Researcher: Which surface of anthranilate phosphoribosyltransferase does this nanobody cover?

The target sequence is: MLTAIVLIDTAPDVIPEVAETVAGLAGVSEVYSVTGRADLVAIVRVRDHDKLADVIADGISKVPGVVRTETLLAFRAYSQVDLEQAFEIGLED

The starting nanobody is: QVQLVETGGGLVQPGGSLRLSCTASGFTLSDFVSYWVRQAPGKGLEWLSGINDDGSLKSYARSVKGRFTISRDNAKNTLYLQMNSLQPDDTAVYFCVKLGFDDRKLSTYDYWGQGTQVTVSS

Structure prediction before any mutation:
């Protein structure tokens, strides 16, 4: 499972419209309206690198109203659920 | 070798209409997202409208929705902006923009035409 964080700049008047369209794309798990350097952040989760390019290049970046995208590839994830499950297994013993 | 050339600008009276054209050479427009943006004298850039690669999705800024229509003729490799109900504050240089994607950077890039002047004055 590959994860990418896509920073999205939109045309000013169309942020909700772009966000809804991006959230409907296959491979997009979540879309957030954010403060700071970008208008939206999309979380992309796919099985392989070929699918990553399909979602980002052919999907997100082609939504009308998107004026710029920049991608951060995630190579390590941290999850509280995984840590809690590991401790629970140890405590039951 | 890659070019975007805007035409169809000019002087028009308030309430009038113009159709802008943007002809691409060196690449196929229907492979890319395309935009129209404008810049009024002494003002910043204003995004107006976009069309996706296959033309199935179009989007408009609030200021032009209902008055302007984006379209594309793939056989002519030409993007259009039909502008109706023009007012003096529509006076600007209008640019055609191609939005591409750089697979190495996993990021978009843009390419701009030279612009065409539209003047709305009585």
């Amino acid at each position: 499972m590959l994860t990418a964080i896509v920073l999205i700049d939109t045309a000013p008047d169309v942020i909700p419209e772009v966000a809804e369209t991006v959230a409907g794309l296959a491979g997009v798990s979540e879309v957030y309206s954010v403060t700071g350097r970008a208008d939206l952040v999309a979380i992309v989760r796919v099985r392989d690198h070929d699918k990553l390019a399909d979602v980002i290049a052919d999907g997100i970046s082609k939504v009308p109203g998107v004026v710029r995208t920049e991608t951060l590839l995630a190579f390590r994830a941290y999850s509280q659920v995984d840590l809690e499950q590991a401790f629970e297994i140890g405590l039951e013993d | 070798q890659v070019q975007l050339v805007e035409t169809g600008g000019g002087l028009v009276q308030p309430g009038g209409s113009l159709r802008l054209s943007c002809t691409a050479s060196g690449f196929t427009l229907s492979d890319f997202v395309s935009y129209w943006v404008r810049q009024a004298p002494g003002k910043g850039l204003e995004w107006l409208s976009g069309i996706n690669d296959d033309g199935s999705l179009k989007s408009y800024a609030r200021s032009v929705k209902g008055r302007f229509t984006i379209s594309r003729d793939n056989a002519k490799n030409t993007l259009y902006l039909q502008m109706n109900s023009l007012q003096p504050d529509d006076t600007a240089v209008y640019f055609c923009v191609k939005l591409g994607f750089d697979d190495r950077k996993l990021s978009t890039y843009d390419y701009w035409g030279q612009g065409t002047q539209v003047t709305v004055s009585s």

Modeller: It covers a helix bearing the target's Ile56, Ala57, Ser61 and Lys62, the loop from Pro64 to Val66, and the strand from Val67 to Leu73. CDR1 and CDR2 sit mainly around the helix end and loop, CDR3 spans helix and strand, and the framework reaches the target's Ala11 and Asp13. Numbering runs sequentially along each chain, without an antibody scheme. All structures and outcomes here are computed predictions, so real binding may differ.

Researcher: Each trial is compared with the parent sequence, the best design up to that point. What does methionine in place of the nanobody's Phe101 do?

Modeller: It is predicted to be neutral, and the parent sequence stays. In CDR3, Phe101 rests against the target's Ile56, Ala57 and Ser61, whereas methionine keeps only Ala57. The binder's Leu106 gains target Ile56 and loses target Leu73, a shift that may compensate for the missing ring.

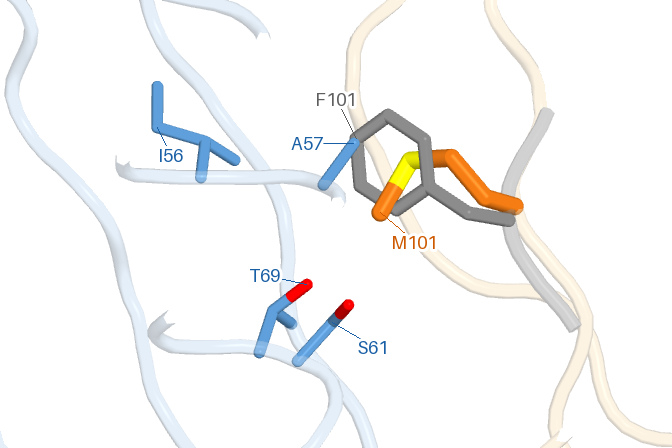
Methionine in place of Phe101, with the old side chain gray, the new one orange, and target Ile56, Ala57, Ser61 and Thr69 blue. Each close-up shows one of several predicted models, with close polar atoms joined by dashes; some don't hold up in repeat predictions, and the text doesn't count them.

Researcher: What about tyrosine in place of Ile51, in CDR2?

Modeller: Predicted affinity falls. Ile51 only grazes the target's Pro64, and the variant has no reliable bound structure, so contacts cannot explain the loss. The larger ring might disturb the nanobody's own packing beneath the loop.

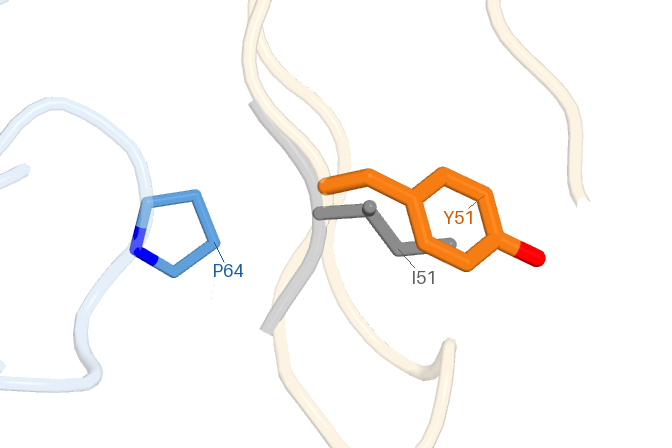
Tyrosine in place of Ile51, with target Pro64.

Researcher: And glycine in place of Phe32, in CDR1?

Modeller: This mutation is predicted to be beneficial and enters the parent sequence. Phe32 has no consistent contact with the target, and glycine merely brushes target Lys62. With so little new contact, the gain may come from shedding bulk or from backbone freedom that lets CDR1 settle.

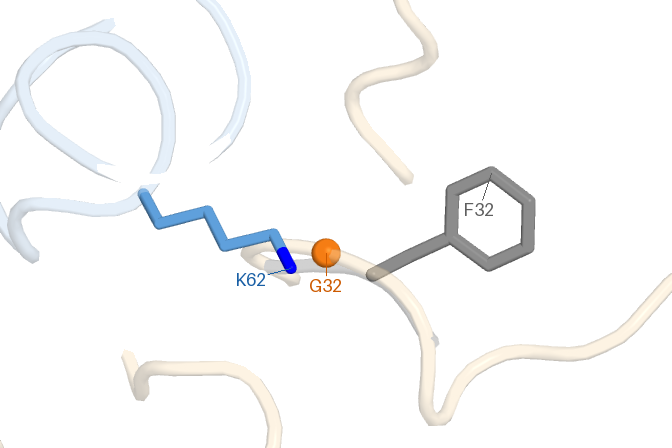
Glycine in place of Phe32, with target Lys62.

Researcher: With Gly32 carried forward, how does asparagine in place of Leu99 fare?

Modeller: Predicted affinity falls sharply. This CDR3 leucine lies against the target's Val66 and Val67, and the variant cannot be placed with confidence. Asparagine is close to leucine in size, but its polar amide probably suits those valines poorly, since their side chains offer no hydrogen bonds.

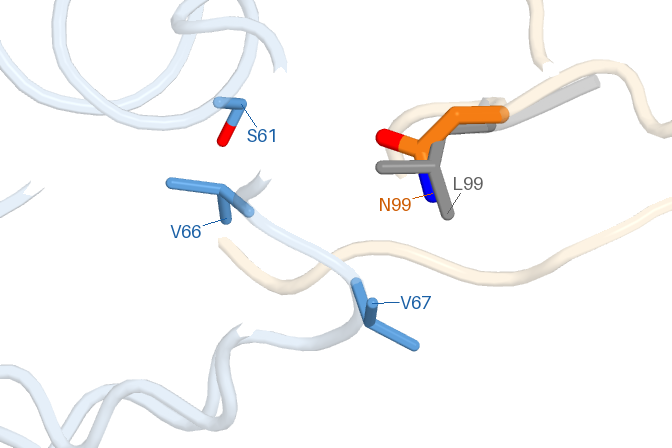
Asparagine in place of Leu99, with target Ser61, Val66 and Val67.

Researcher: What happens with methionine in place of Gly50 and glutamine in place of Lys105?

Modeller: The pair is predicted to be strongly deleterious. In the parent sequence, Gly50 of CDR2 lightly touches target Pro64, as Lys105 of CDR3 does target Thr71. No dependable pose emerges for the variant. Methionine may lack room where there was no side chain, but the two mutations cannot be separated.

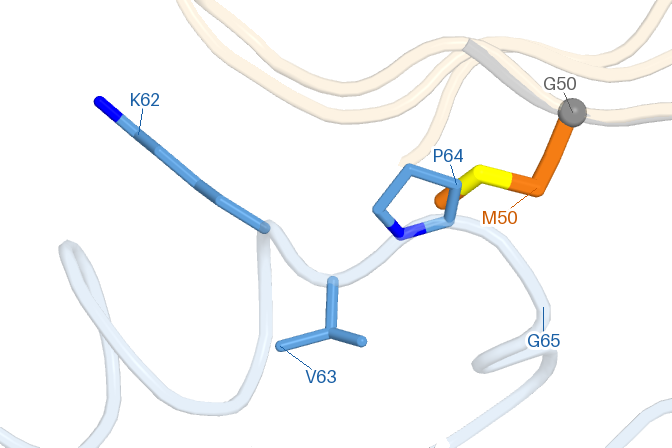
Methionine in place of Gly50, overlaid on the parent sequence's pose, with target Lys62, Val63, Pro64 and Gly65.

Researcher: How about methionine in place of Leu99?

Modeller: Predicted affinity falls steeply. Methionine still meets the target's Val66 and Val67 and also reaches its Ser61, so lost contacts are not the explanation. Being hydrophobic is apparently insufficient here. Leucine's branched shape may fit better, and a more flexible chain generally costs more to hold still.

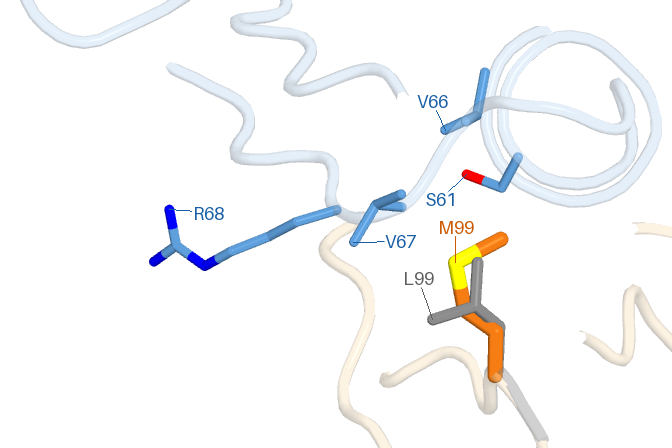
Methionine in place of Leu99, with target Ser61, Val66, Val67 and Arg68.

Researcher: What comes of glycine in place of Leu57 with tryptophan in place of Phe101?

Modeller: Together they are predicted to be deleterious. Tryptophan covers the same target residues as phenylalanine: Ile56, Ala57 and Ser61. In CDR2, Leu57 leans on target Pro64, which glycine hardly reaches. Uncovering the proline's nonpolar ring is a plausible cost, though the bulkier tryptophan could also contribute.

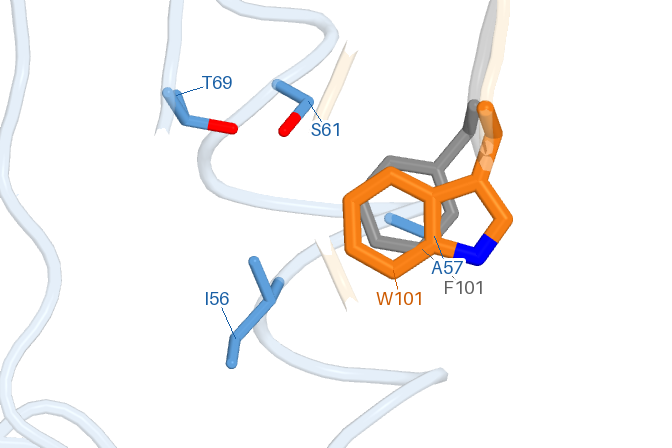
Tryptophan in place of Phe101, with target Ile56, Ala57, Ser61 and Thr69.

Researcher: And isoleucine in place of Val33 with tyrosine in place of the binder's Asp53?

Modeller: There is a large fall in predicted affinity. Val33 of CDR1 and Asp53 of CDR2 both press against the target's Lys62, with the aspartate forming a salt bridge. The variant's placement is uncertain. Tyrosine removes the negative charge and isoleucine adds bulk beside that lysine, and either could be responsible.

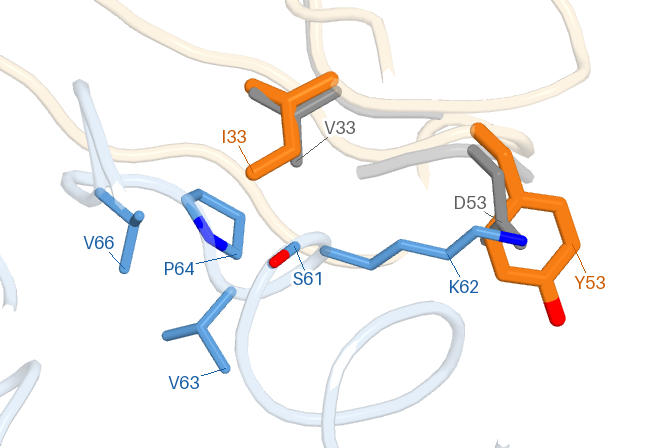
Isoleucine in place of Val33 and tyrosine in place of Asp53, with target Ser61, Lys62 and Pro64.

Researcher: What does valine in place of Leu106 do in CDR3?

Modeller: It is predicted to be highly deleterious. In the current parent sequence, leucine contacts the target's Ala53 and Thr71. Valine keeps both the packing and the backbone hydrogen bond with target Thr71, while trading target Ala53 for Ile56. That points to side-chain fit: valine is shorter and branches closer to the backbone, so it may fill this space less well.

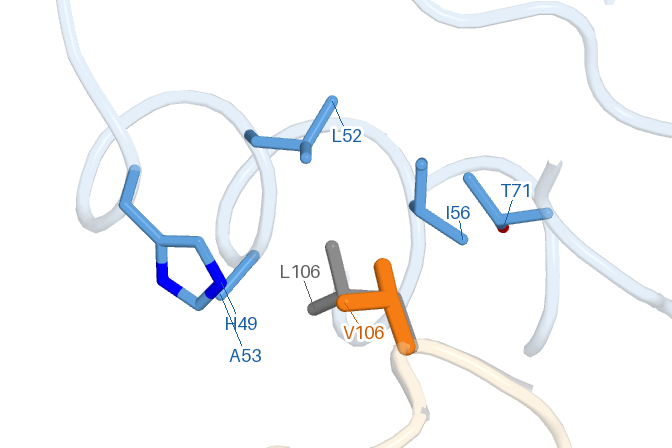
Valine in place of Leu106, with target Leu52, Ala53, Ile56 and Thr71.

Researcher: How does glutamine in place of Leu99 fare alongside arginine in place of Lys105?

Modeller: Predicted affinity falls a long way, and no convincing complex results. Arginine preserves the charge of a lysine that only skims target Thr71, while glutamine puts an amide where leucine meets target Val66 and Val67. The earlier asparagine result makes glutamine the likelier cause, although this trial does not isolate it.

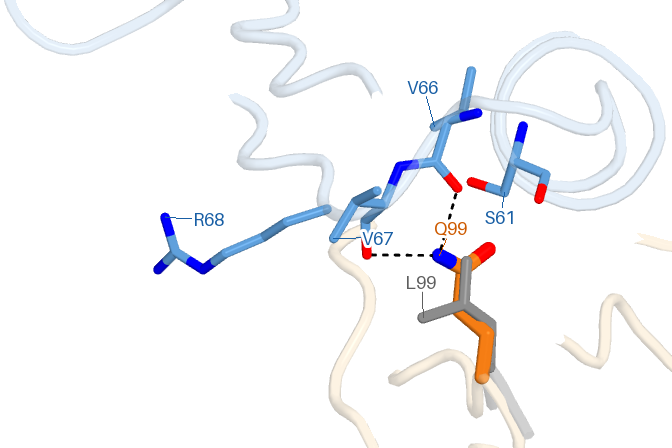
Glutamine in place of Leu99, with target Ser61, Val66, Val67 and Arg68.

Researcher: What about threonine in place of Ser107, also in CDR3?

Modeller: The mutation is predicted to be deleterious. Serine hydrogen bonds to the backbone of target Thr71, and threonine bonds to that of target Thr69 instead. The binder's Ser59 also gains a bond to the backbone of target Pro64. The added methyl group may steer the hydroxyl into a less useful position along the strand.

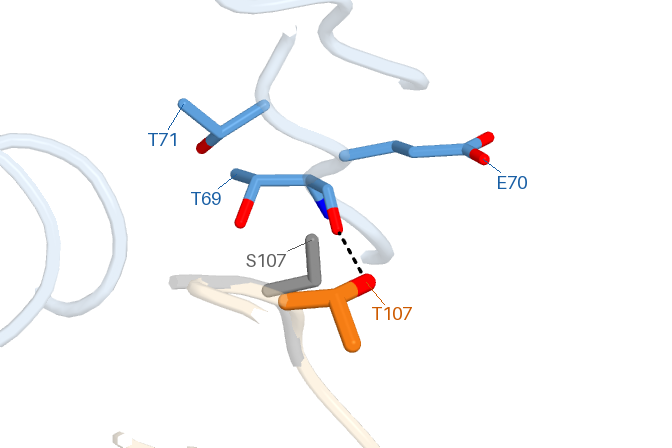
Threonine in place of Ser107, with target Thr69, Glu70 and Thr71.

Researcher: And phenylalanine in place of Leu99 with serine in place of Thr108?

Modeller: Predicted affinity falls. Phenylalanine keeps the target's Val66 and Val67 and adds its Ser61 and Arg68. Serine still bonds to the backbone of target Thr69, but loses threonine's packing and backbone-to-backbone bond there. Elsewhere, the binder's Tyr35 and Ser59 gain hydrogen bonds to the target loop, while its Trp47 leaves target Gly65 and its Leu106 loses target Ala53 and the bond to target Thr71. A looser hold on the strand may outweigh the additions.

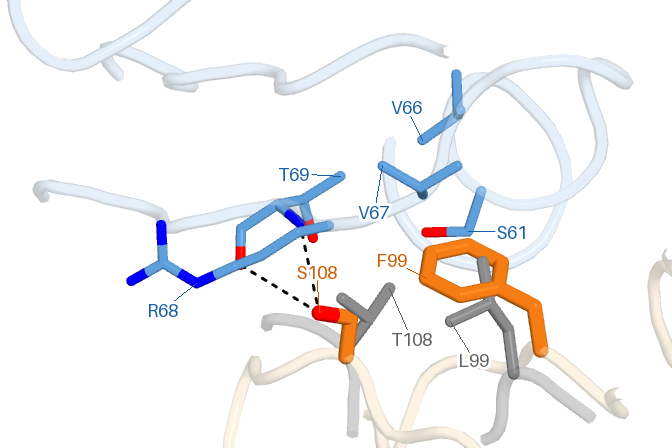
Phenylalanine in place of Leu99 and serine in place of Thr108, with target Ser61 and Val66 through Thr69.

Researcher: What follows from methionine in place of Leu99 plus glutamine in place of Ser107?

Modeller: This combination is predicted to be strongly deleterious. Methionine again adds target Ser61 to the valine contacts. Glutamine gives up serine's bond to target Thr71 and scarcely meets the target's Thr69 and Glu70. Methionine alone already causes a large predicted loss, so glutamine's share is unclear.

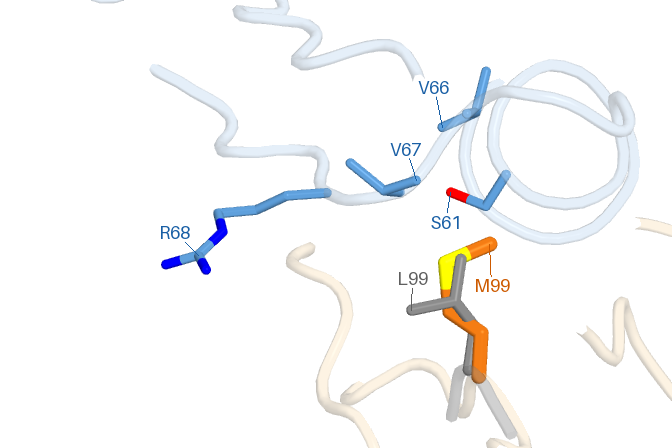
Methionine in place of Leu99, with target Ser61, Val66, Val67 and Arg68.

Researcher: How about valine in place of Leu57 and tyrosine in place of Thr108?

Modeller: Predicted affinity falls heavily, with no trustworthy pose to inspect. Valine shortens the side chain that covers target Pro64, and tyrosine puts a large ring where CDR3 pairs closely with the backbone of target Thr69. Reduced reach, crowding at the strand or both could be involved.

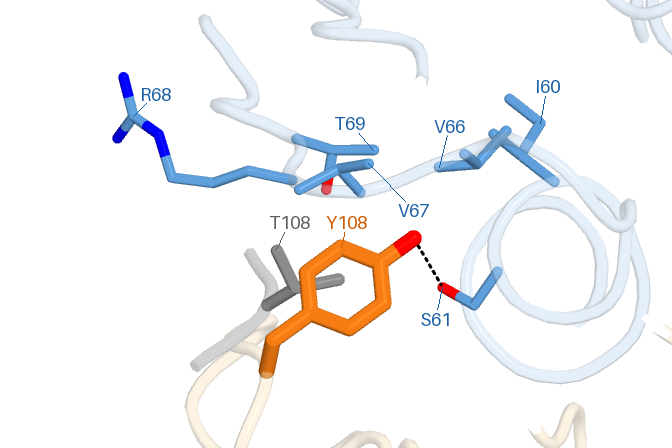
Tyrosine in place of Thr108, with target Ile60, Ser61 and Val66 through Thr69.

Researcher: What does alanine in place of Val33 do?

Modeller: Predicted affinity rises, and Ala33 joins Gly32 in the parent sequence. Like valine, alanine sits against target Lys62, while the binder's Leu99 loses contact with target Val66. The contacts do not explain the gain, though a smaller side chain may accommodate the lysine more comfortably.

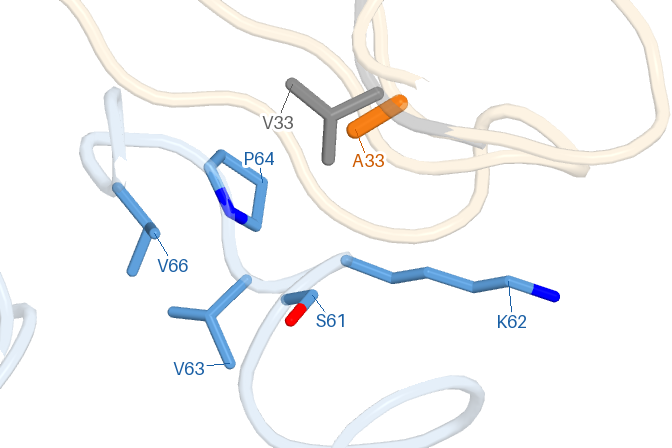
Alanine in place of Val33, with target Ser61, Lys62, Pro64 and Val66.

Researcher: On that background, what about arginine in place of both Lys105 and Ser107?

Modeller: The pair is predicted to be beneficial, and both are carried forward. Position 105 loses its faint touch on target Thr71. Arg107 exchanges serine's hydrogen bond for packing against target Glu70, where opposite charges may help. The binder's Leu99 regains target Val66, and its Leu106 leaves the target's Leu52 and Ala53 while gaining a backbone-to-backbone bond with target Thr71. Closer strand pairing could contribute, but neither arginine can be credited alone.

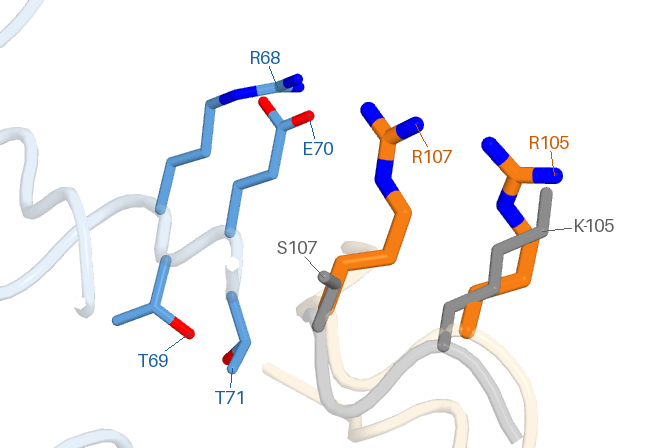
Arginine in place of Lys105 and Ser107, with target Arg68, Thr69, Glu70 and Thr71.

Researcher: And phenylalanine in place of Ala33 with arginine in place of Tyr35?

Modeller: Predicted affinity falls sharply. These CDR1 positions rest on the target's Lys62 and Val67 respectively, and the variant's binding arrangement is unresolved. A ring may crowd the lysine, and a charged arginine is probably a poorer partner for valine than tyrosine's aromatic face.

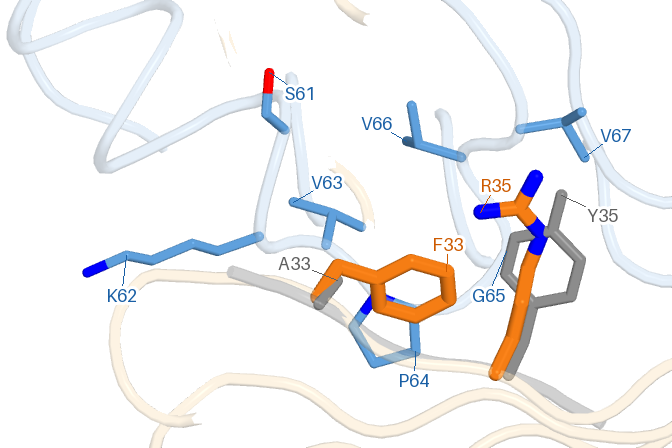
Phenylalanine in place of Ala33 and arginine in place of Tyr35, with target Ser61 through Val67.

Researcher: What happens with asparagine in place of Ser30 and leucine in place of Gly32?

Modeller: They are predicted to be highly deleterious together. Position 30 has no stable target contact either way. Where glycine only brushes target Lys62, leucine lies against the target's Ala57, Ser61 and Lys62. The binder's Ala33 gains a backbone bond with target Ser61, its Leu106 regains target Leu52 and Ala53, and its Leu99 loses target Val66. The broader contact does not explain the loss, but the earlier glycine result suggests that CDR1 prefers a small, flexible residue at 32.

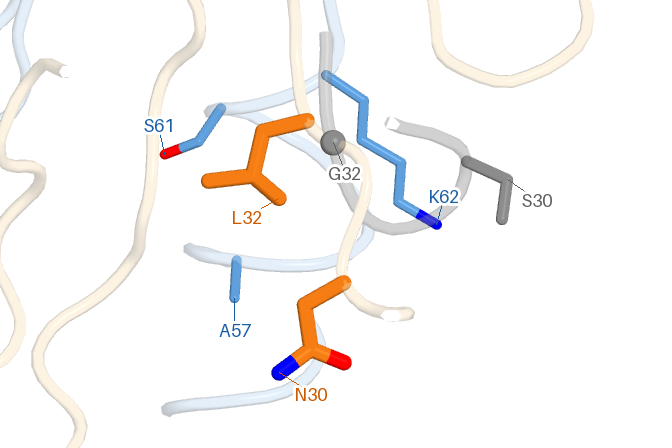
Asparagine in place of Ser30 and leucine in place of Gly32, with target Ala57, Ser61 and Lys62.

Researcher: Which design is best overall?

Modeller: The one with glycine in place of Phe32, alanine in place of Val33, and arginine in place of Lys105 and Ser107. Its predicted affinity is far above that of the start, and its interface is modelled with confidence.

Its sequence is: QVQLVETGGGLVQPGGSLRLSCTASGFTLSDGASYWVRQAPGKGLEWLSGINDDGSLKSYARSVKGRFTISRDNAKNTLYLQMNSLQPDDTAVYFCVKLGFDDRRLRTYDYWGQGTQVTVSS

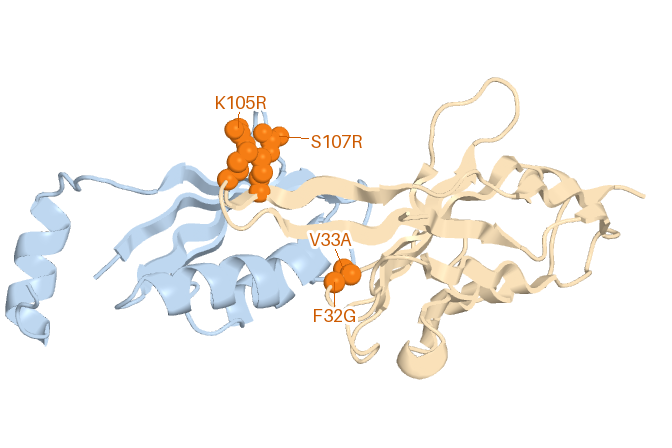
The whole final complex, with the target pale blue, the binder pale orange, and side chains that differ from the start as orange spheres.

Researcher: So what does this target want from a binder?

Modeller: The predictions favor closely fitted hydrophobic side chains in CDR3: leucine at 99 against target Val66 and Val67, and leucine at 106 against target Thr71 and Leu73. Position 101, on the target helix, accepts phenylalanine or methionine. Backbone pairing of the binder's Leu106 and Thr108 with the target strand also appears valuable, as does the arginine pair at 105 and 107, with the latter beside target Glu70.

In CDR1 they favor small residues, glycine at 32 and alanine at 33, near target Lys62. They also support keeping the binder's acidic Asp53 against that lysine, its Leu57 over target Pro64 and its Tyr35 on target Val67, although that evidence comes from paired mutations.

They disfavor amides or methionine at 99, valine at 106, threonine at 107 and tyrosine at 51 and, less certainly, added bulk at 32, 33, 50 or 108. Touching more of this surface does not by itself raise predicted affinity, which seems to depend more on side-chain shape and on preserving the strand pairing.